Client: Which surface does this nanobody cover on the Rieske domain-containing protein from Bergeyella cardium?

Consultant: A short helix, a strand and their neighbouring loops. All structures and binding effects here are inferred by computation, not observed.

Client: The target sequence is MSCFPKQYINFNLDLNFPSYNSLQHAGNWLYIDIDGSGTKGVIIYNKGTEFKIYDRNAPHLCPDENTTLEVIRDSSGFNKIHCKKDNSEWLLETGEPLKNTQVPPKTYRYTFENNILTVYN

The starting binder is QVQLVESGGGLVQPGGSLRLSCAASGFTFSKLELNWYRQVPGQGLEWVTSISKSGDTFYADSVKGRFTVSRDNPKSTVSLQMNSLKPEDTGVYYCMALTYDGAIKEHWGQGTQVTVSS

Here is the predicted structure of the unmutated complex.
């Protein structure tokens, strides 16, 4: 998408700190919006075997106040990423598009050592 | 936006004391989780202490028993009382506030220099 923001991604989280602690446990996610986390921040999800780090900008839409991605839980108990602008959805577990989009959310690389999560692009 | 201003740094001899202060504005102070970090020369940024919204305190092992964090919600300030200072405590001390309003955001002050030297 030509209007997708150019992102600089470079930040660290120490998961021993109270505000970040829940990311140590599989199944948990947090929204992080700090210096180096991009224009709308990221979703960080602990998948158990790895982390998934999704840009909160909808990948197929020009940014506005309604294009910030969020996690929702459907009636069957599955976690999805959702954009309220057009009701597009993705599977939280993998980033697979599920509804109203064919483009997965942008993801970022990371290292995880000594309980410090470093996220970069 | 949250703004943080640190003060109270200076030059002190080993064994001495300093009290740092951080004035916060631009957010409801009682909703802030507040933290002190320091940048020690030749080392990375180091967490020093935290105080939760409810006043629970947490300390790095290197400062336990010597440093005391406190908050004064009516004055919108967090303070760090530093006793029994050592040369290893030399560094730039930063106040950092965490807000959670849809996402965790960090807000940093500009820092205040603490120098422990004879």
């Amino acid at each position: 998408m030509s209007c997708f923001p150019k992102q600089y991604i470079n930040f660290n989280l120490d998961l021993n700190f109270p505000s970040y602690n829940s990311l140590q446990h599989a199944g948990n996610w947090l929204y992080i919006d700090i210096d180096g986390s991009g224009t709308k921040g990221v979703i960080i999800y602990n998948k158990g075997t790895e982390f998934k780090i999704y840009d909160r900008n909808a990948p197929h839409l020009c940014p506005d106040e309604n294009t910030t991605l969020e996690v929702i839980r459907d009636s069957s108990g599955f976690n999805k990423i959702h954009c309220k602008k057009d009701n597009s959805e993705w599977l939280l577990e993998t980033g697979e598009p599920l509804k109203n989009t064919q483009v997965p959310p942008k993801t970022y690389r990371y290292t995880f050592e000594n309980n410090i999560l470093t996220v970069y692009n | 936006q949250v703004q943080l201003v640190e003060s109270g740094g200076g030059l002190v001899q080993p064994g001495g004391s300093l009290r740092l202060s951080c004035a916060a504005s631009g957010f409801t102070f009682s909703k802030l989780e507040l933290n002190w970090y320091r940048q020690v020369p030749g080392q990375g940024l180091e967490w020093v202490t935290s105080i939760s919204k409810s006043g629970d305190t947490f300390y790095a092992d290197s400062v336990k028993g010597r440093f005391t964090v406190s908050r004064d919600n009516p004055k919108s300030t967090v303070s760090l009382q530093m006793n029994s200072l050592k040369p290893e405590d030399t560094g730039v001390y930063y106040c950092m506030a965490l807000t959670y309003d849809g996402a965790i955001k960090e807000h940093w002050g500009q820092g205040t220099q603490v120098t422990v030297s004879s």

I number each chain sequentially. Swaps are always in the binder, made on the parent, the best design so far.

The first step is A103→T/I104→T/K105→S, in CDR3. A103 rests on target Y31, and K105 forms a salt bridge with target D33. I104 nestles among target S19, Y20, L30 and I32, its backbone hydrogen-bonding to Y31 and D33. True or false: this variant would outperform the parent.

Consultant: False, it is predicted to underperform, with no reliable placement on the target. Losing the salt bridge while making a hydrophobic contact more polar probably costs grip.

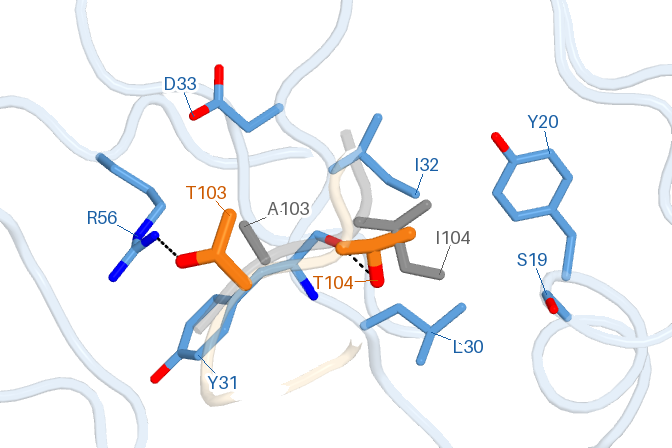
I104→T and A103→T near target Y20, Y31 and I32, with old side chains gray, new ones orange and target residues blue. Here and below, any dashes link polar atoms that lie close in one sampled model; the text goes by what most predictions agree on, which may be fewer bonds.

Client: Does E33→P/I104→V improve affinity? Binder E33, in CDR1, hydrogen-bonds to target S19, and I104 sits between the target's helix and strand.

Consultant: No, predicted affinity drops, and the docking is uncertain. Proline cannot reproduce glutamate's hydrogen bond and valine is smaller than isoleucine, so either could contribute.

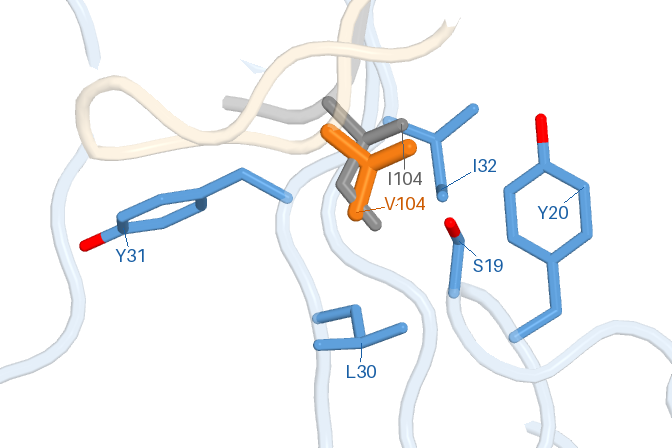
I104→V beside target S19, Y20, L30 and I32.

Client: True or false: I104→V/K105→R, at the residues touching target I32 and D33, changes binding very little.

Consultant: False; modelled binding deteriorates, and no clear pose emerges. Arginine keeps the charge, so the altered shape of one or both side chains may matter.

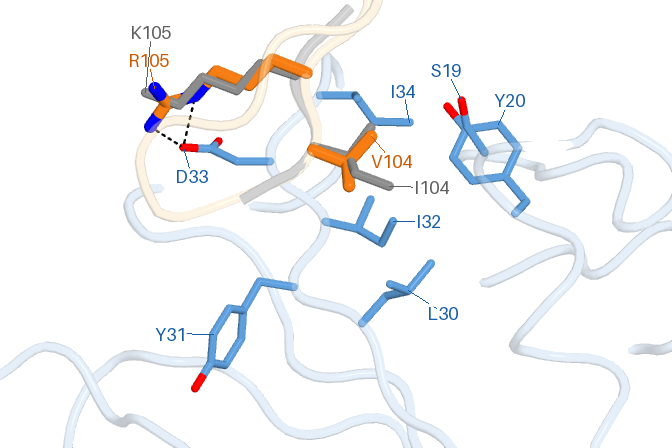
I104→V and K105→R near target Y20, I32 and D33.

Client: If I introduce E33→M/I104→V/K105→L, changing partners of target S19, I32 and D33, does binding go down?

Consultant: Yes, it is expected to drop, with no dependable pose. Methionine and leucine are poor substitutes for charged partners of a hydroxyl and a carboxylate, which may explain it.

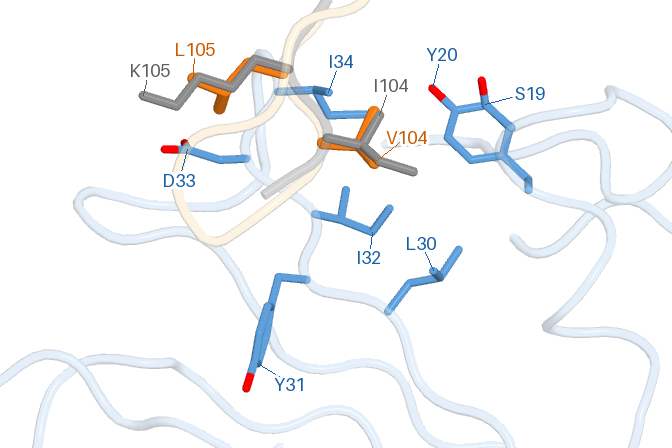
I104→V and K105→L, overlaid on the parent's pose, near target I32 and D33.

Client: Next is L34→Y/A103→G/E106→N. Binder L34 has no lasting contact, A103 meets target Y31, and E106 hydrogen-bonds to target Y20 and leans on I34. Would this beat the parent?

Consultant: No, it is predicted to trail, and its position is unresolved. Glycine may loosen CDR3, or tyrosine may crowd the nanobody's core; the effects cannot be separated.

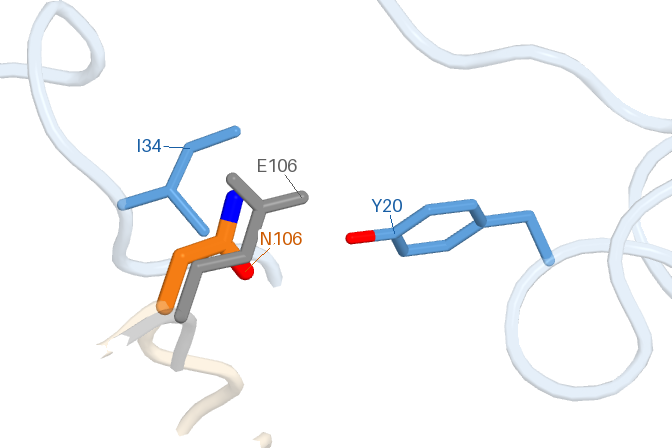
E106→N, overlaid on the parent's pose, near target Y20 and I34.

Client: Is affinity higher with E33→L/I104→M? The old residues both touch target S19, and I104 also reaches Y20, L30 and I32.

Consultant: No, computed affinity is lower, without a trustworthy pose. Leucine's side chain cannot hydrogen-bond, and flexible methionine may fit less snugly than isoleucine.

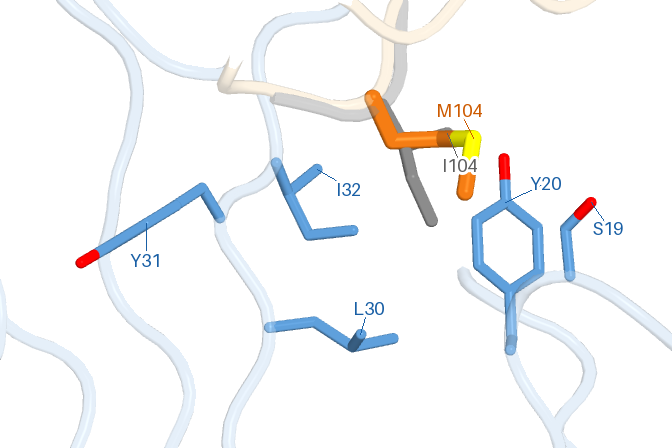
I104→M, overlaid on the parent's pose, near target Y20, L30 and I32.

Client: True or false: F58→D/Y100→D makes little difference. F58, in CDR2, has no persistent target contact, and Y100, in CDR3, only grazes target Y31.

Consultant: False; predicted binding improves, and this becomes the parent. Neither aspartate makes steady contact, so the contacts leave the gain unexplained.

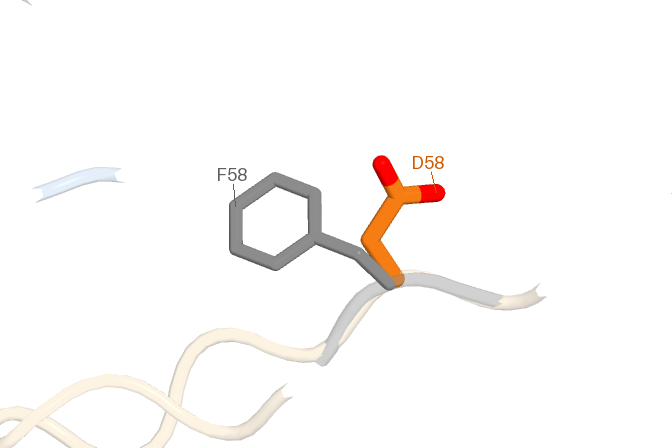
F58→D, with the old binder overlaid on the new pose and no target residue close enough to draw.

Client: Does binding fall with E33→D/G102→A/I104→L? Binder E33 now touches target P18 and hydrogen-bonds to both the side chain and backbone of S19. G102 brushes target Y31 and R56, and I104 occupies its usual niche.

Consultant: Yes, the prediction drops sharply, with no settled pose. Aspartate may fall short of S19, alanine may strain the loop, and leucine branches differently from isoleucine.

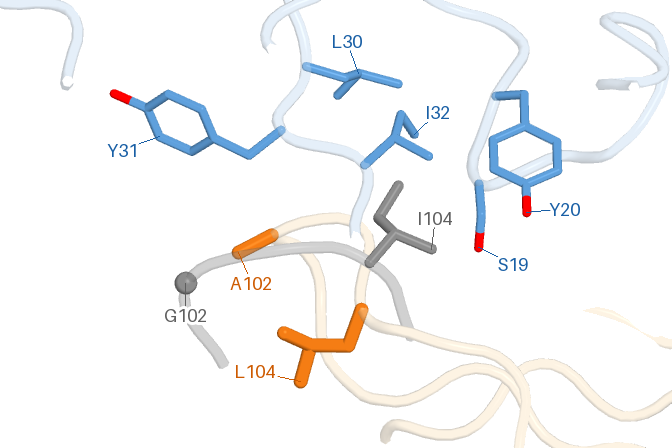
I104→L and G102→A, overlaid on the parent's pose, near target Y20, Y31 and I32.

Client: Take S50→G/I104→D/K105→Y. S50, in CDR2, skims target F17, while I104 and K105 hold target I32 and D33. True or false: it outperforms the parent.

Consultant: False, it is expected to do far worse, and its placement is uncertain. Putting a charge among hydrophobic residues and removing the salt bridge are both plausible penalties.

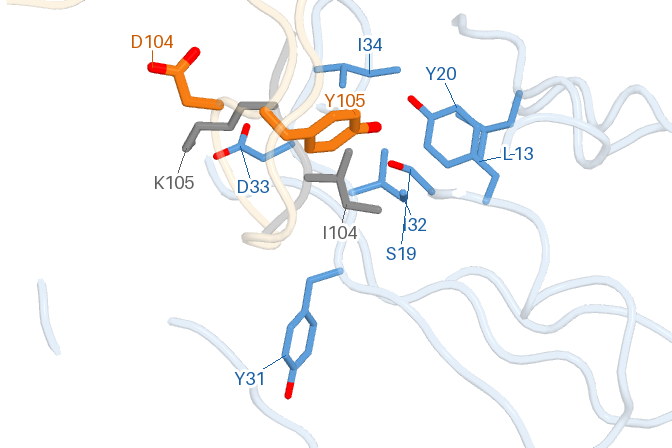
I104→D and K105→Y, overlaid on the parent's pose, near target Y20, I32 and D33.

Client: Would S50→V/I104→L raise affinity? S50 lies at the edge of target F17, and I104 against Y20, L30 and I32.

Consultant: No, modelled affinity falls steeply, with no convincing pose. Both new residues are hydrophobic, so hydrophobicity alone seems insufficient; shape probably counts too.

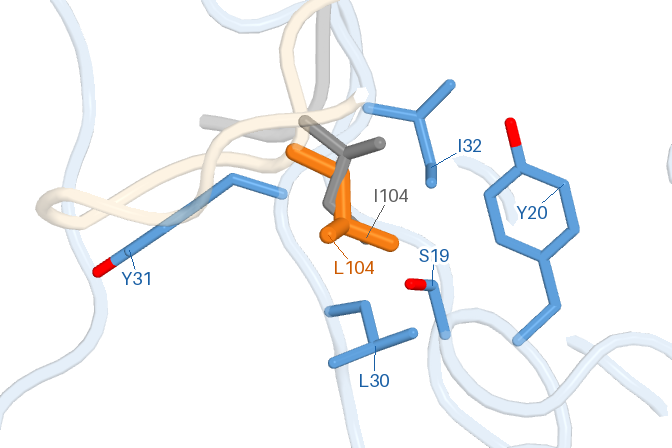
I104→L beside target Y20, L30 and I32.

Client: Does S52→N/L98→P/I104→L leave binding about the same? S52 lightly touches target P18, and L98 and I104 both press against target Y20.

Consultant: No, computed binding deteriorates badly, and no firm pose appears. Proline could distort the base of CDR3 just as the other contact with Y20 changes shape.

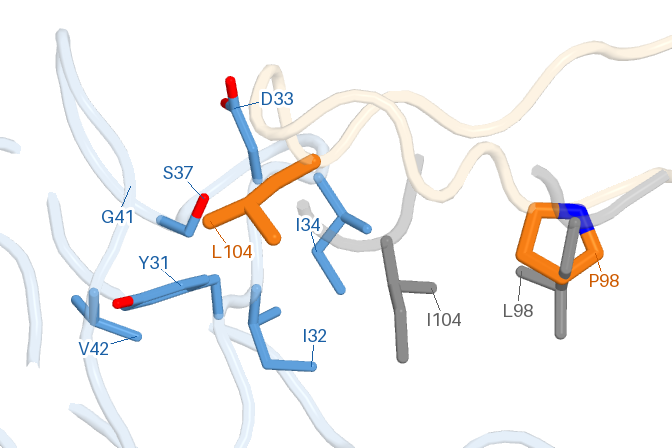
I104→L and L98→P, overlaid on the parent's pose, near target Y31, I32 and D33.

Client: If I introduce S50→G/I104→V/E106→D, does binding go down? S50 grazes target F17, I104 spans the target's helix and strand, and E106 rests on target I34.

Consultant: No, predicted binding rises greatly, making this the parent. G50 has no steady contact. V104 loses target S19 and L30 but retains Y20, I32 and the backbone bonds, so valine is evidently tolerable here. D106 keeps target I34 and gains a hydrogen bond to the backbone of target D35, despite their like charges. That bond may drive the gain, though the swap is never tested alone.

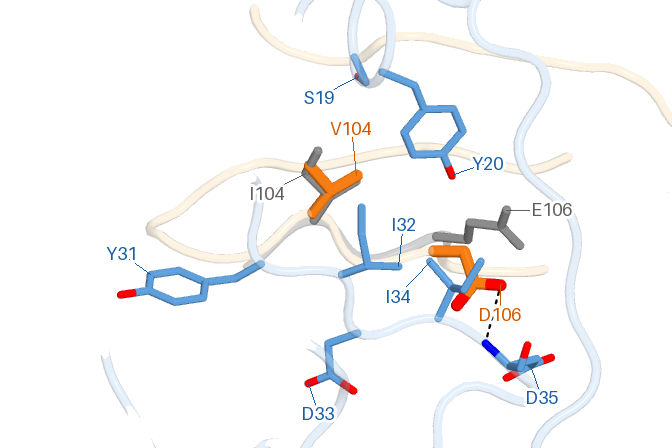
I104→V and E106→D near target Y20, I32, I34 and D35.

Client: Now G50→N/V104→I. G50 lacks a stable contact, and V104 touches target Y20 and I32. True or false: this outperforms the parent.

Consultant: True, it is predicted to, and both swaps carry forward. Isoleucine regains target S19 and L30, while N50 brushes target F17 and P18. Fuller packing at either site could account for it.

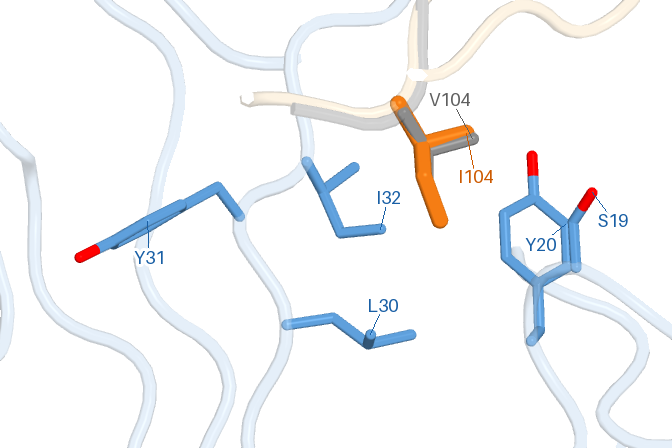
V104→I among target S19, Y20, L30 and I32.

Client: Does N50→S/D100→Y/D106→N improve affinity? N50 skims target F17 and P18, D100 has no regular partner, and D106 holds target I34 and the D35 backbone.

Consultant: No, expected affinity drops sharply. N106 keeps those contacts, S50 grazes only F17, and Y100 finds no steady partner. The pose shifts, costing binder E33 its packing against target S19 and binder N35 its contact with target F17. That shift, or the loss of two negative charges, may be responsible.

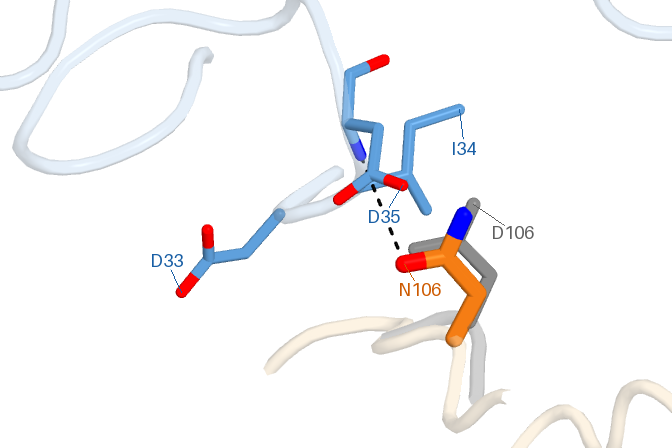
D106→N beside target D33, I34 and D35.

Client: True or false: L98→V/G102→E hardly changes binding. L98 lies against target Y20, and G102 just reaches target Y31.

Consultant: False; modelled binding is much weaker, with no reliable pose. Valine may not reach Y20, and glutamate may not suit the loop's turn.

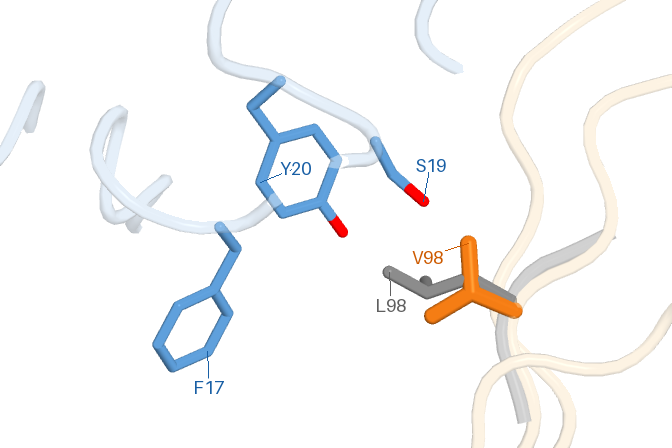
L98→V near target F17, S19 and Y20.

Client: Does N35→V/G102→S lower binding? Binder N35 sits against target F17, and G102 brushes target Y31.

Consultant: Yes, the predicted drop is large and the docking unclear. The loop may need glycine's backbone freedom, or valine may disturb the seat for F17.

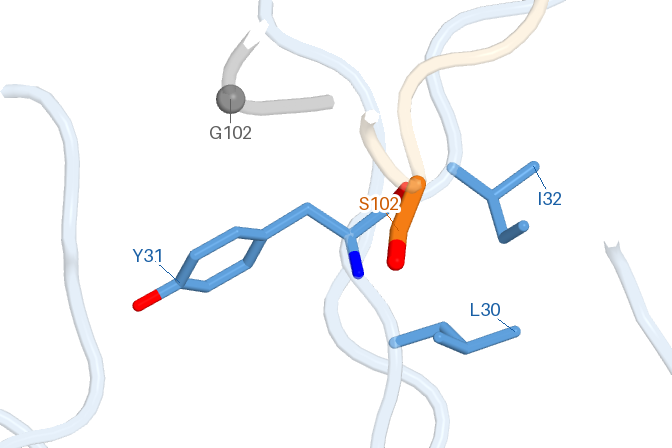
G102→S, overlaid on the parent's pose, near target L30, Y31 and I32.

Client: Would N50→D/G102→D/I104→L outperform the parent? N50 and G102 lightly touch target F17 and Y31 respectively, and I104 lies against Y20 and I32.

Consultant: No, it is computed to fall far behind, without a secure pose. Charges beside aromatic rings may be costly. Every variant with L104 or without G102 loses heavily, though always with other swaps present.

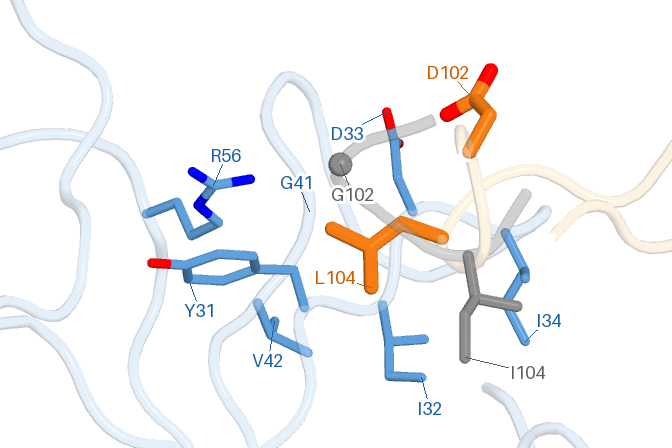
I104→L and G102→D, overlaid on the parent's pose, near target Y31, I32 and R56.

Client: Which design is best overall?

Consultant: The one carrying S50→N/F58→D/Y100→D/E106→D, predicted to bind far better than the start, with a confidently modelled interface: QVQLVESGGGLVQPGGSLRLSCAASGFTFSKLELNWYRQVPGQGLEWVTNISKSGDTDYADSVKGRFTVSRDNPKSTVSLQMNSLKPEDTGVYYCMALTDDGAIKDHWGQGTQVTVSS

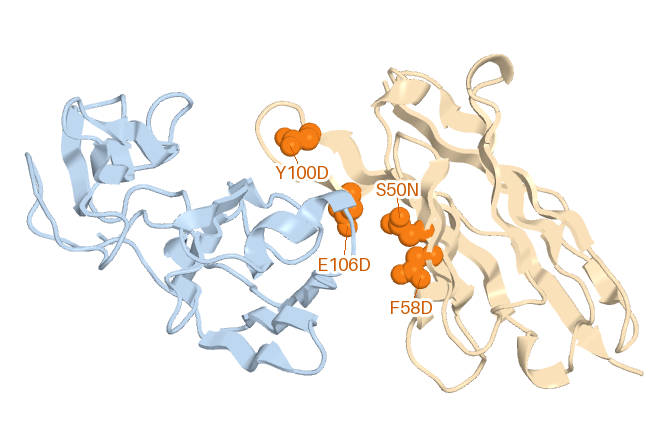
The final complex, target pale blue and binder pale orange, with side chains that differ from the start as orange spheres.

Client: What does this target want from a binder?

Consultant: The predictions favor a CDR3 that pairs backbones with target Y31 and D33. Position 104 suits a hydrophobic side chain branched at its beta carbon: isoleucine fills the niche by target Y20, L30 and I32, and valine can serve. Around it, they favor small A103 against target Y31, positive K105 opposite target D33, and short, acidic D106 by target I34 and the D35 backbone.

Elsewhere they favor binder E33 for hydrogen bonds to target S19, hydrophobic L98 against target Y20, and binder N35 and framework W47 against target F17. Binder S52 meets target P18, with N50 nearby. Aspartates at binder 58 and 100 are favored as a pair, for unclear reasons.

Since swaps come in groups, the cautions are tentative: avoid replacing binder E33, L98, G102 or K105, and avoid leucine, methionine or polar side chains at 104.